# Changing an antibody Fv against a GreA/GreB C-terminal domain

The target was a protein from Candidatus Buchananbacteria annotated as containing the C-terminal domain of a GreA/GreB transcription elongation factor.

Target sequence: MFNKSNKINIGDKVLVVVNGEAQELEIVDSPVGDPKKSKISFLTPLAQAILGKGYPSRVTVKLPNGNNLECQLIKPILT

Starting antibody Fv: VH: EVQLVQSGPELKKPGASVKVSCKASGYTFTDDPMNWVRQAPGQGLEWMGWINADTGKTTYADDFKGRFVFSLDTSVSTAYLQISSLKAEDTAVYYCERDSRNSNWGQGTLVTVSS VL: DIQVTQSPSSLSASVGDRVTITCITSTDTIWEINWYQQKPGKVPKLLISGTSVLQPGVPSRFSGSGSGTDFTLTISSLQPEDVATYYCLQKGRRPDTFGQGTKVEIK

Modelled complex:
Amino acid sequence: MFNKSNKINIGDKVLVVVNGEAQELEIVDSPVGDPKKSKISFLTPLAQAILGKGYPSRVTVKLPNGNNLECQLIKPILT
Amino acid sequence: EVQLVQSGPELKKPGASVKVSCKASGYTFTDDPMNWVRQAPGQGLEWMGWINADTGKTTYADDFKGRFVFSLDTSVSTAYLQISSLKAEDTAVYYCERDSRNSNWGQGTLVTVSS
Amino acid sequence: DIQVTQSPSSLSASVGDRVTITCITSTDTIWEINWYQQKPGKVPKLLISGTSVLQPGVPSRFSGSGSGTDFTLTISSLQPEDVATYYCLQKGRRPDTFGQGTKVEIK
Repeated sequence: MFNKSNKINIGDKVLVVVNGEAQELEIVDSPVGDPKKSKISFLTPLAQAILGKGYPSRVTVKLPNGNNLECQLIKPILT
Repeated sequence: EVQLVQSGPELKKPGASVKVSCKASGYTFTDDPMNWVRQAPGQGLEWMGWINADTGKTTYADDFKGRFVFSLDTSVSTAYLQISSLKAEDTAVYYCERDSRNSNWGQGTLVTVSS
Repeated sequence: DIQVTQSPSSLSASVGDRVTITCITSTDTIWEINWYQQKPGKVPKLLISGTSVLQPGVPSRFSGSGSGTDFTLTISSLQPEDVATYYCLQKGRRPDTFGQGTKVEIK
């Protein structure tokens, strides 16, 4: 079923560009992700920055160390 | 309870081959990748790579592309590490490790290569 | 492959001291750092996954933090049983990479 919301929620699979690399990611309701299964924890700075955002958009992820990470939200991944 | 039981220690001469086994129990073997880690005597841990237990696809760290081969026998829930053309510098303990949130390690297999 | 640098390579501290071990990756990562403890003659043991999540049974004096390229393991009050070598592991879609290890000893 296509995503009924135009906003990213926990459990969604998304196509993003981070560090110049396109990645398919699933945001999971867990404090620990699983990179080899493309699952990021909802607690990560990236997930926190993109939750609630729409498509397409550009998001600056502010890391606790003061650095910024640029993320382009491209589209949802339908399953 | 999850267990990874590795084959016993090996004493080999240079130029020989060795195959280390890692038998898994206590979880669905195909659910999680199997990592391989090397630790030479007195040295730190080196990540060698992993094998996708469902598809058999392998990924090797740069230093381990060549003589090191990961494989599986899913019928007996076992992962294998084969090292060909053994060199003295291959002397190390080799670990298998279940790539999961809780991480499970085999007991290690000492491979000694000496003339 | 990503480079991972730990510092210091070794340290010696007194019981009760606060100990901090640093792990720096060569590029920013959206992924996680794990921390492992290896006591002499033993297999490695996972202490912290997901950068900051303690494994069951790990004493609360251990903590992890960080993001991007800079990650730390802290022992708030060093105990005799904490003598070990500690490793960070950068997890990711690429092959994982261990730091070189930090040997912790008691003065």

The site centred on a loop running from Ser30 to Ser38, which displayed Val32, Pro35, Lys36 and Lys37. Beside it lay a hydrophobic surface including Val18, Leu25, Ile40, Leu46, Leu63 and Leu69.

Antibody residues carry the prefix H: for the heavy chain or L: for the light chain, and unprefixed residues belong to the target. Numbering is sequential along each chain and follows no antibody convention. All structures and binding outcomes here were predicted by computer, and none was measured. Each mutant was built from and compared with the current lead, initially the starting Fv.

## L:Gly92→Ser/L:Asp96→Tyr

In CDR-L3, L:Gly92 grazed Pro35 and Lys36, while L:Asp96 formed a salt bridge with Lys36. The paired change seemed to hurt predicted binding, and it was dropped.

The mutant could not be placed reliably on the target. Tyrosine cannot replace a carboxylate as a charge partner for lysine, which is a plausible cause, although the serine may have contributed.

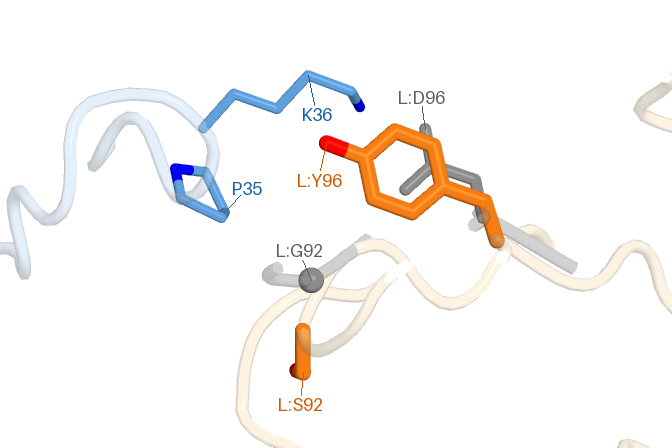
L:Gly92→Ser/L:Asp96→Tyr is overlaid on the earlier pose near Pro35 and Lys36, with old side chains gray, new ones orange and target residues blue. The close-ups each come from a single predicted structure, whose polar contacts are dashed; the description keeps to bonds found in a majority of the models.

## H:Asp31→Pro/L:Ile30→Phe

H:Asp31 made a backbone hydrogen bond to Lys37, and L:Ile30 rested against Leu46. The modelled interaction between the target and this mutant suffered, so the current lead stayed.

No dependable binding geometry emerged. Proline may have distorted the CDR-H1 backbone, or the phenyl ring may have been too large for the space that isoleucine filled.

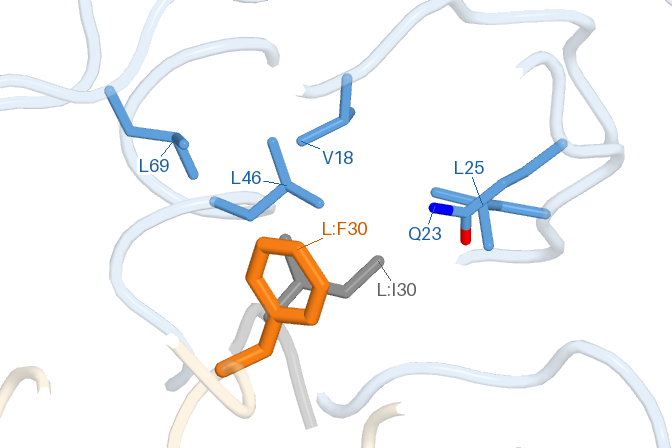
L:Ile30→Phe is shown with Val18, Gln23, Leu25, Leu46 and Leu69.

## H:Asp32→Glu/H:Asp99→Gln/H:Arg101→Ser/L:Ile30→Gln

H:Asp32 and H:Asp99 formed salt bridges with Lys37 and Lys36, respectively. H:Arg101 lay against Val32, and L:Ile30 against Leu46. Against the current lead, the mutant lost on predicted affinity and was discarded.

Its position on the target was uncertain. The changes lengthened one acid, neutralized another, shortened a packing side chain and made a hydrophobic one polar, so no single cause could be assigned.

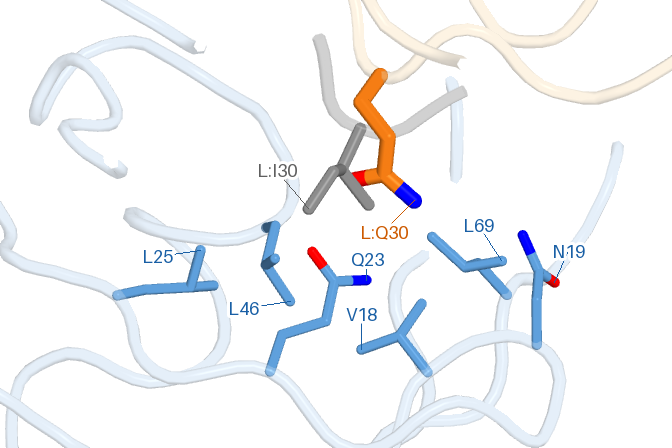
L:Ile30→Gln is overlaid on the earlier pose among Val18, Leu25, Leu46 and Leu69.

## L:Arg93→Gln

L:Arg93, in CDR-L3, hydrogen-bonded to Ser38. After the change to glutamine, the antibody was predicted to hold the target more tightly, and this mutant became the current lead.

L:Gln93 kept the Ser38 bond and added one to the backbone of Pro35, while L:Thr69 gained a hydrogen bond to Asn65. An amide can both donate and accept hydrogen bonds, and the added polar contacts probably explained the gain in this setting.

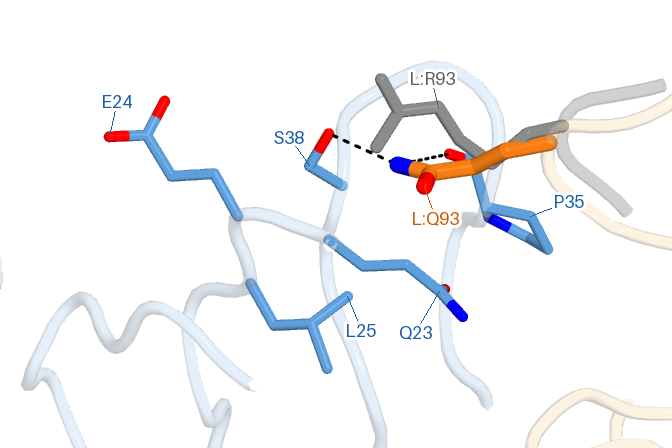
L:Arg93→Gln is shown with Gln23, Glu24, Leu25, Pro35 and Ser38.

## L:Glu32→Thr/L:Ser49→Arg

L:Glu32 lay against Val32 and Gly33 and hydrogen-bonded to the Gly33 backbone. The framework residue L:Ser49 only brushed Val32. Predicted affinity was greatly diminished relative to the current lead, and the pair was rejected.

The model found no convincing arrangement for the complex. Threonine may have been too short to reach the target loop, and a long, charged arginine may have crowded Val32.

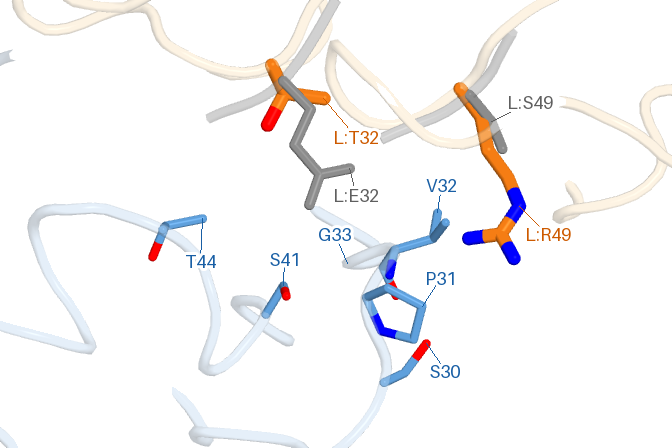
L:Glu32→Thr/L:Ser49→Arg is overlaid on the earlier pose beside Pro31, Val32 and Gly33.

## H:Ser100→Asn/H:Asn102→Tyr

Neither of these CDR-H3 residues made a lasting contact with the target. For this mutant, the computed affinity improved, and both changes were carried forward.

The new side chains also stayed clear of the target, so contacts did not explain the gain. They flanked H:Arg101 and may have influenced the shape of its loop.

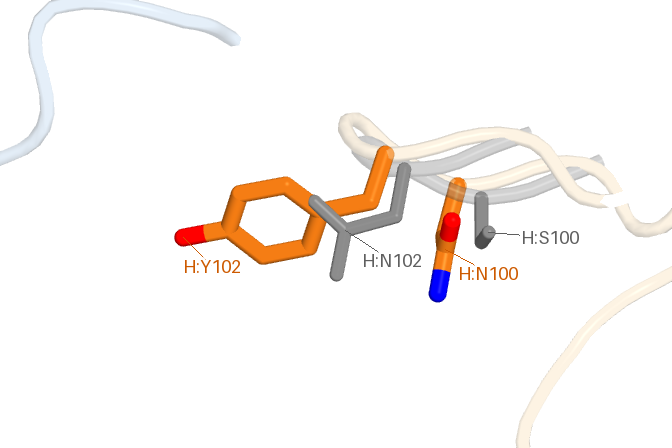
H:Ser100→Asn/H:Asn102→Tyr is shown with no target residue near enough to draw.

## L:Asp28→Phe/L:Glu32→His/L:Gly92→Asn/L:Pro95→Ile

In the current lead, L:Asp28 hydrogen-bonded to Asn67 and touched Leu69, while L:Glu32 engaged Gly33. L:Gly92 grazed Pro35 and Lys36, and L:Pro95 had no stable contact. Together the changes seemed to help predicted binding, and all were kept.

L:Phe28 packed against Leu63 and Leu69, and both L:His32 and the unchanged L:Lys91 met Pro35. L:Asn92 made a backbone hydrogen bond with Lys36, which L:Ile95 touched lightly. Meanwhile, H:Asp99 lost its salt bridge and packing with Lys36, and L:Gln93 lost its bond to Pro35.

An aromatic ring suits a pair of leucines better than a carboxylate does, and the new packing may have outweighed the lost polar contacts. The credit nevertheless belonged to the group as a whole.

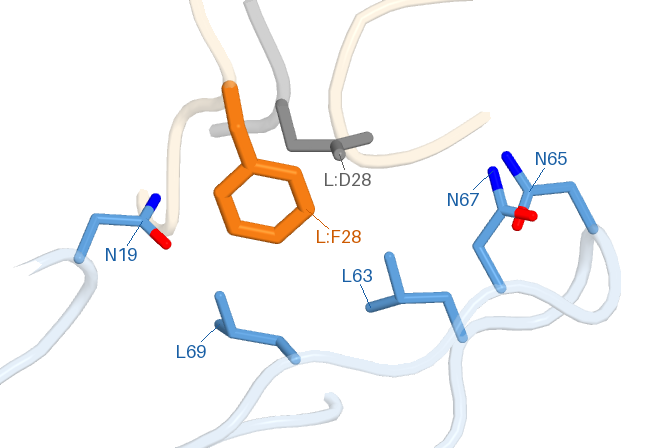
L:Asp28→Phe is shown with Asn19, Leu63, Asn65, Asn67 and Leu69.

## H:Ala53→Thr/H:Thr58→Pro

Both CDR-H2 residues lacked persistent target contacts. The modelled interaction was essentially unaffected, and the current lead was retained.

Neither replacement engaged the target, which probably explained why even a proline was tolerated.

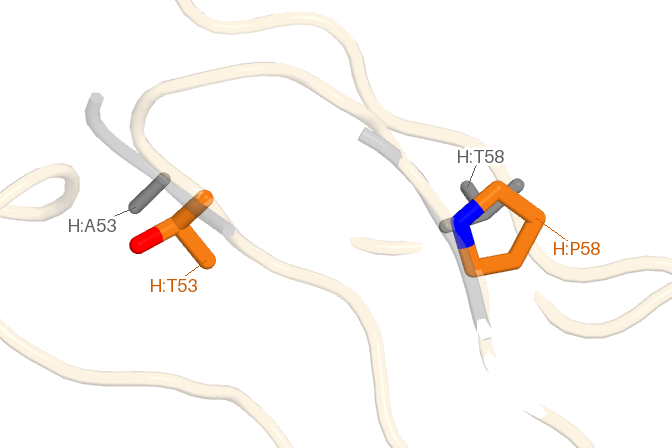
H:Ala53→Thr/H:Thr58→Pro is shown with no target residue in drawing range.

## H:Arg101→Pro/L:Phe28→Asp/L:Thr29→Val/L:His32→Lys

H:Arg101 hydrogen-bonded to Ser30 and packed against Val32. L:Phe28 covered Leu63 and Leu69, L:His32 met Pro35, and L:Thr29 made no regular contact. Against the current lead, this mutant lost heavily on predicted affinity and was set aside.

It had no trustworthy bound structure. Side chains that packed on nonpolar parts of the target had been exchanged for a proline and charged residues, and their combined loss probably undermined the interface.

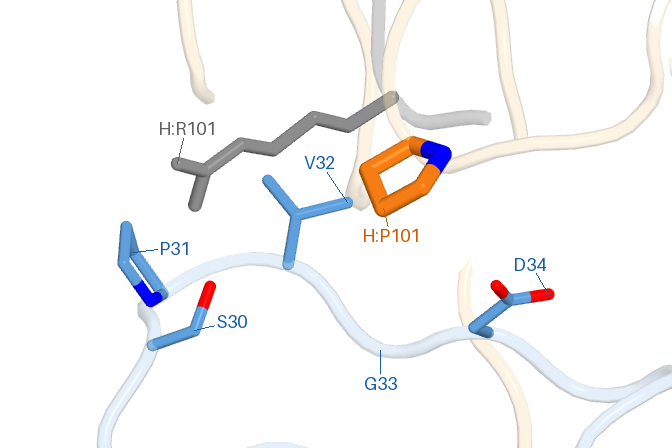
H:Arg101→Pro is shown beside the target loop from Ser30 to Asp34.

## H:Asp99→Trp/L:Ile30→Lys

H:Asp99 now only skimmed Lys36, whereas L:Ile30 nestled against Leu25, Ile40 and Leu46. After these changes, the antibody was predicted to hold the target far more loosely, and neither was kept.

The complex could not be modelled with confidence. Burying a lysine among aliphatic side chains is costly, and tryptophan may have been too bulky for CDR-H3. Phenylalanine, glutamine and lysine at L:30 had all appeared in weaker mutants, suggesting a preference for a compact hydrophobic residue, though none was tested alone.

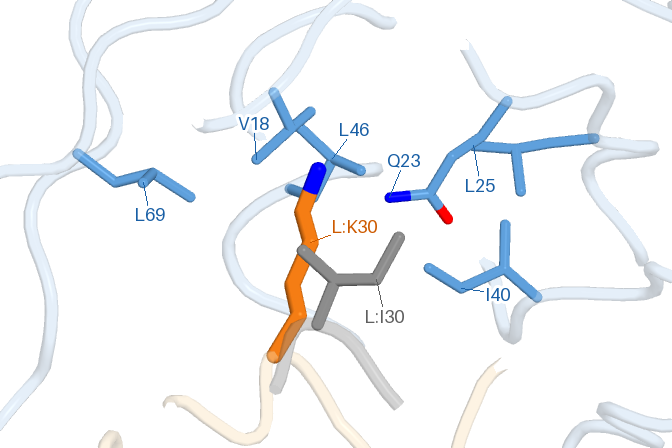
L:Ile30→Lys is overlaid on the earlier pose among Val18, Leu25, Ile40, Leu46 and Leu69.

## H:Met34→Ile/L:Thr29→Val

Neither H:Met34 in CDR-H1 nor L:Thr29 in CDR-L1 touched the target consistently. Predicted affinity improved over the current lead, which this mutant replaced.

The new residues made no steady contacts either, so any explanation had to be indirect. These branched hydrophobic side chains may have supported the neighbouring binding loops. The result also suggested that L:Thr29→Val had not caused the earlier heavy loss.

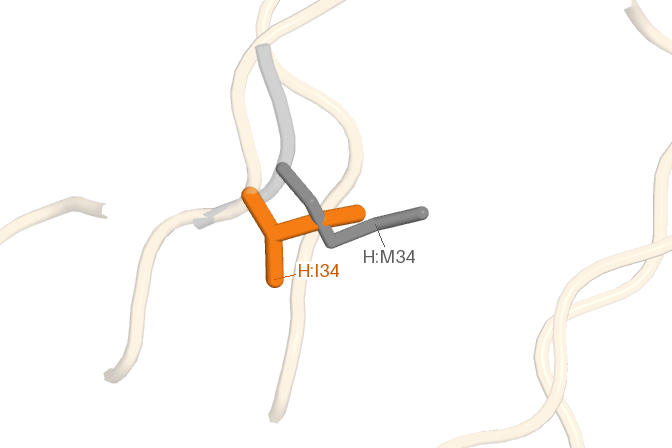
H:Met34→Ile is shown with no target residue close enough to appear.

## H:Arg101→Pro

H:Arg101 packed against Val32 in the current lead. With proline as the only change, the computed affinity declined, and arginine was retained.

H:Pro101 lost the Val32 contact and just reached Asp34. L:His32 gained packing on Gly33, but H:Asp99 now sat near the like-charged Asp34. Arginine's long side chain probably covered Val32 while its charge tempered that repulsion, and proline could do neither.

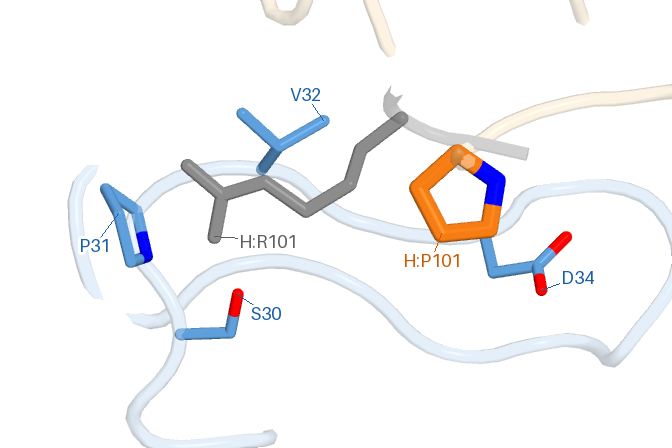
H:Arg101→Pro is shown with Ser30, Pro31, Val32 and Asp34.

## H:Asp99→Pro/L:Val53→Ile

H:Asp99 made only glancing contact with Lys36, and L:Val53 in CDR-L2 packed against Pro31 and Val32. The paired change seemed to hurt predicted binding severely and was not adopted.

L:Ile53 kept the same partners, while H:Pro99 had no stable contact. Elsewhere, H:Asp31 and H:Asp32 both lost their hold on Lys37. Proline may have reshaped CDR-H3 and displaced the adjacent CDR-H1, although the larger isoleucine could also have shifted the binding geometry.

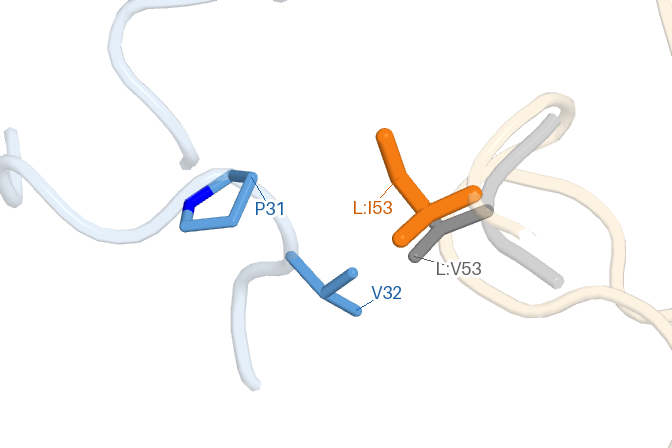
L:Val53→Ile is shown with Pro31 and Val32.

## L:Trp31→Phe/L:Gln93→Lys

L:Trp31 packed against Leu25, Pro35, Ser38, Lys39 and Ile40. L:Gln93 hydrogen-bonded to Ser38 and the Glu24 backbone. The predicted interaction was about the same, so the current lead remained.

Both replacements preserved those contacts, while H:Pro33 gained packing on Lys36 and L:His32 on Gly33. A smaller aromatic ring and another flexible hydrogen-bond donor apparently did the same jobs.

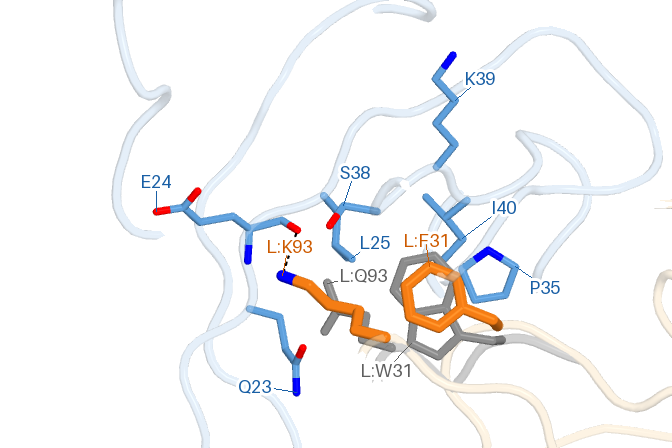
L:Trp31→Phe/L:Gln93→Lys is shown with Glu24, Leu25, Pro35, Ser38, Lys39 and Ile40.

## H:Tyr102→Asn/L:Gln93→Arg

These changes restored starting residues. H:Tyr102 had no steady contact, and L:Gln93 bonded to Ser38 and the Glu24 backbone. Against the current lead, the mutant tied on predicted affinity and was not taken forward.

H:Asn102 remained off the target, and L:Arg93 kept only the Ser38 bond. Glutamine's earlier advantage may have depended on the Pro35 bond, which had since disappeared. Tyrosine also seemed dispensable here, unless the reversions offset each other.

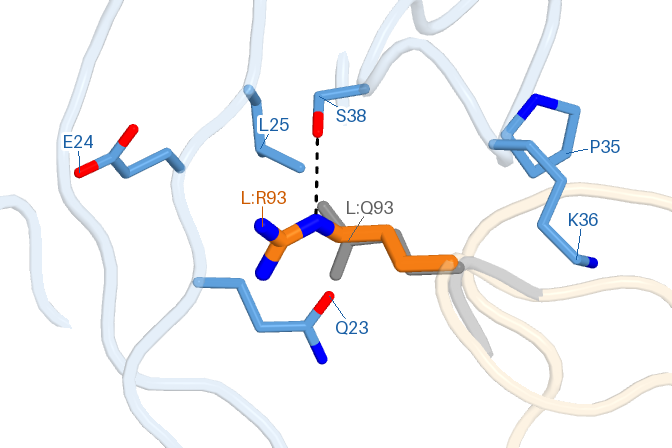
L:Gln93→Arg is shown with Gln23, Glu24, Pro35, Lys36 and Ser38.

## L:Gly50→Asn/L:Gln93→Tyr

L:Gly50 lay at the edge of Val32, and L:Gln93 bonded to Ser38 and the Glu24 backbone. After these changes, the antibody was expected to hold the target much more loosely, and the current lead stood.

L:Asn50 packed on Val32 and hydrogen-bonded to the Pro31 backbone. L:Tyr93 gave up both of glutamine's bonds, instead bonding to Glu21 and packing against Glu21 and Gln23. New contacts also joined L:Phe28 to Asn19, L:Trp31 to Gln23 and L:Ser67 to Pro64.

More contacts therefore did not mean better predicted binding. The rigid ring, or a side chain added where glycine had been, may have pushed the light chain into a poorer fit.

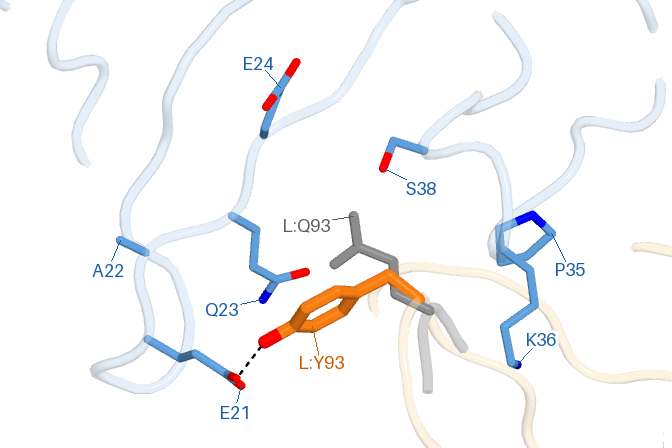
L:Gln93→Tyr is shown with Glu21, Gln23, Glu24, Pro35 and Ser38.

## What the predictions favored

The best design was the lead established by H:Met34→Ile/L:Thr29→Val. It also carried H:Ser100→Asn/H:Asn102→Tyr and L:Asp28→Phe/L:Glu32→His/L:Gly92→Asn/L:Arg93→Gln/L:Pro95→Ile. Its predicted binding was far better than that of the starting Fv, and its interface was modelled with confidence.

Final sequence: VH: EVQLVQSGPELKKPGASVKVSCKASGYTFTDDPINWVRQAPGQGLEWMGWINADTGKTTYADDFKGRFVFSLDTSVSTAYLQISSLKAEDTAVYYCERDNRYSNWGQGTLVTVSS VL: DIQVTQSPSSLSASVGDRVTITCITSTFVIWHINWYQQKPGKVPKLLISGTSVLQPGVPSRFSGSGSGTDFTLTISSLQPEDVATYYCLQKNQRIDTFGQGTKVEIK

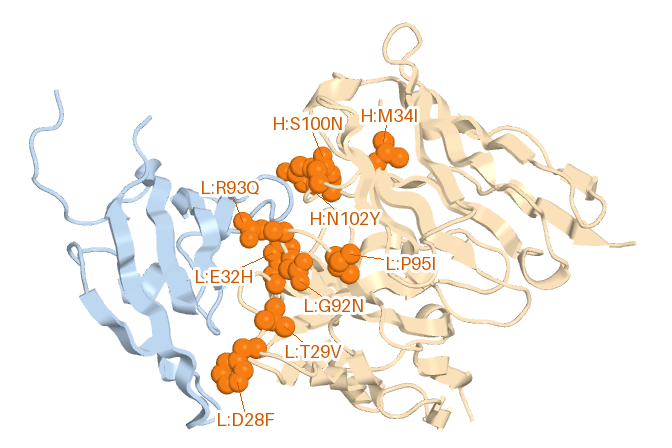
The whole final complex is shown with the target pale blue, the antibody pale orange and side chains that differ from the start as orange spheres.

The predictions favored nonpolar packing by CDR-L1. This meant an aromatic ring at L:28 against Leu63 and Leu69, isoleucine at L:30 (finally against Val18), and tryptophan or phenylalanine at L:31 between Leu25, Pro35 and Ile40. Along the target loop, L:His32 and L:Lys91 met Pro35, while L:Val53 and the long side chain of H:Arg101 covered Val32.

The favored designs also paired the target's lysines with acids, L:Asp96 with Lys36 and H:Asp32 with Lys37, supported by backbone hydrogen bonds involving L:Asn92 and H:Asp31. At L:93, glutamine, lysine and arginine all supplied a flexible polar partner for Ser38.

The clearest change to avoid was proline at H:101, which weakened predicted binding on its own. Evidence from combined changes also argued against polar or aromatic residues at L:30, tyrosine at L:93 or L:96, larger side chains at L:49 or L:50, proline at H:31, and replacement of H:Asp99, however slight its final contact.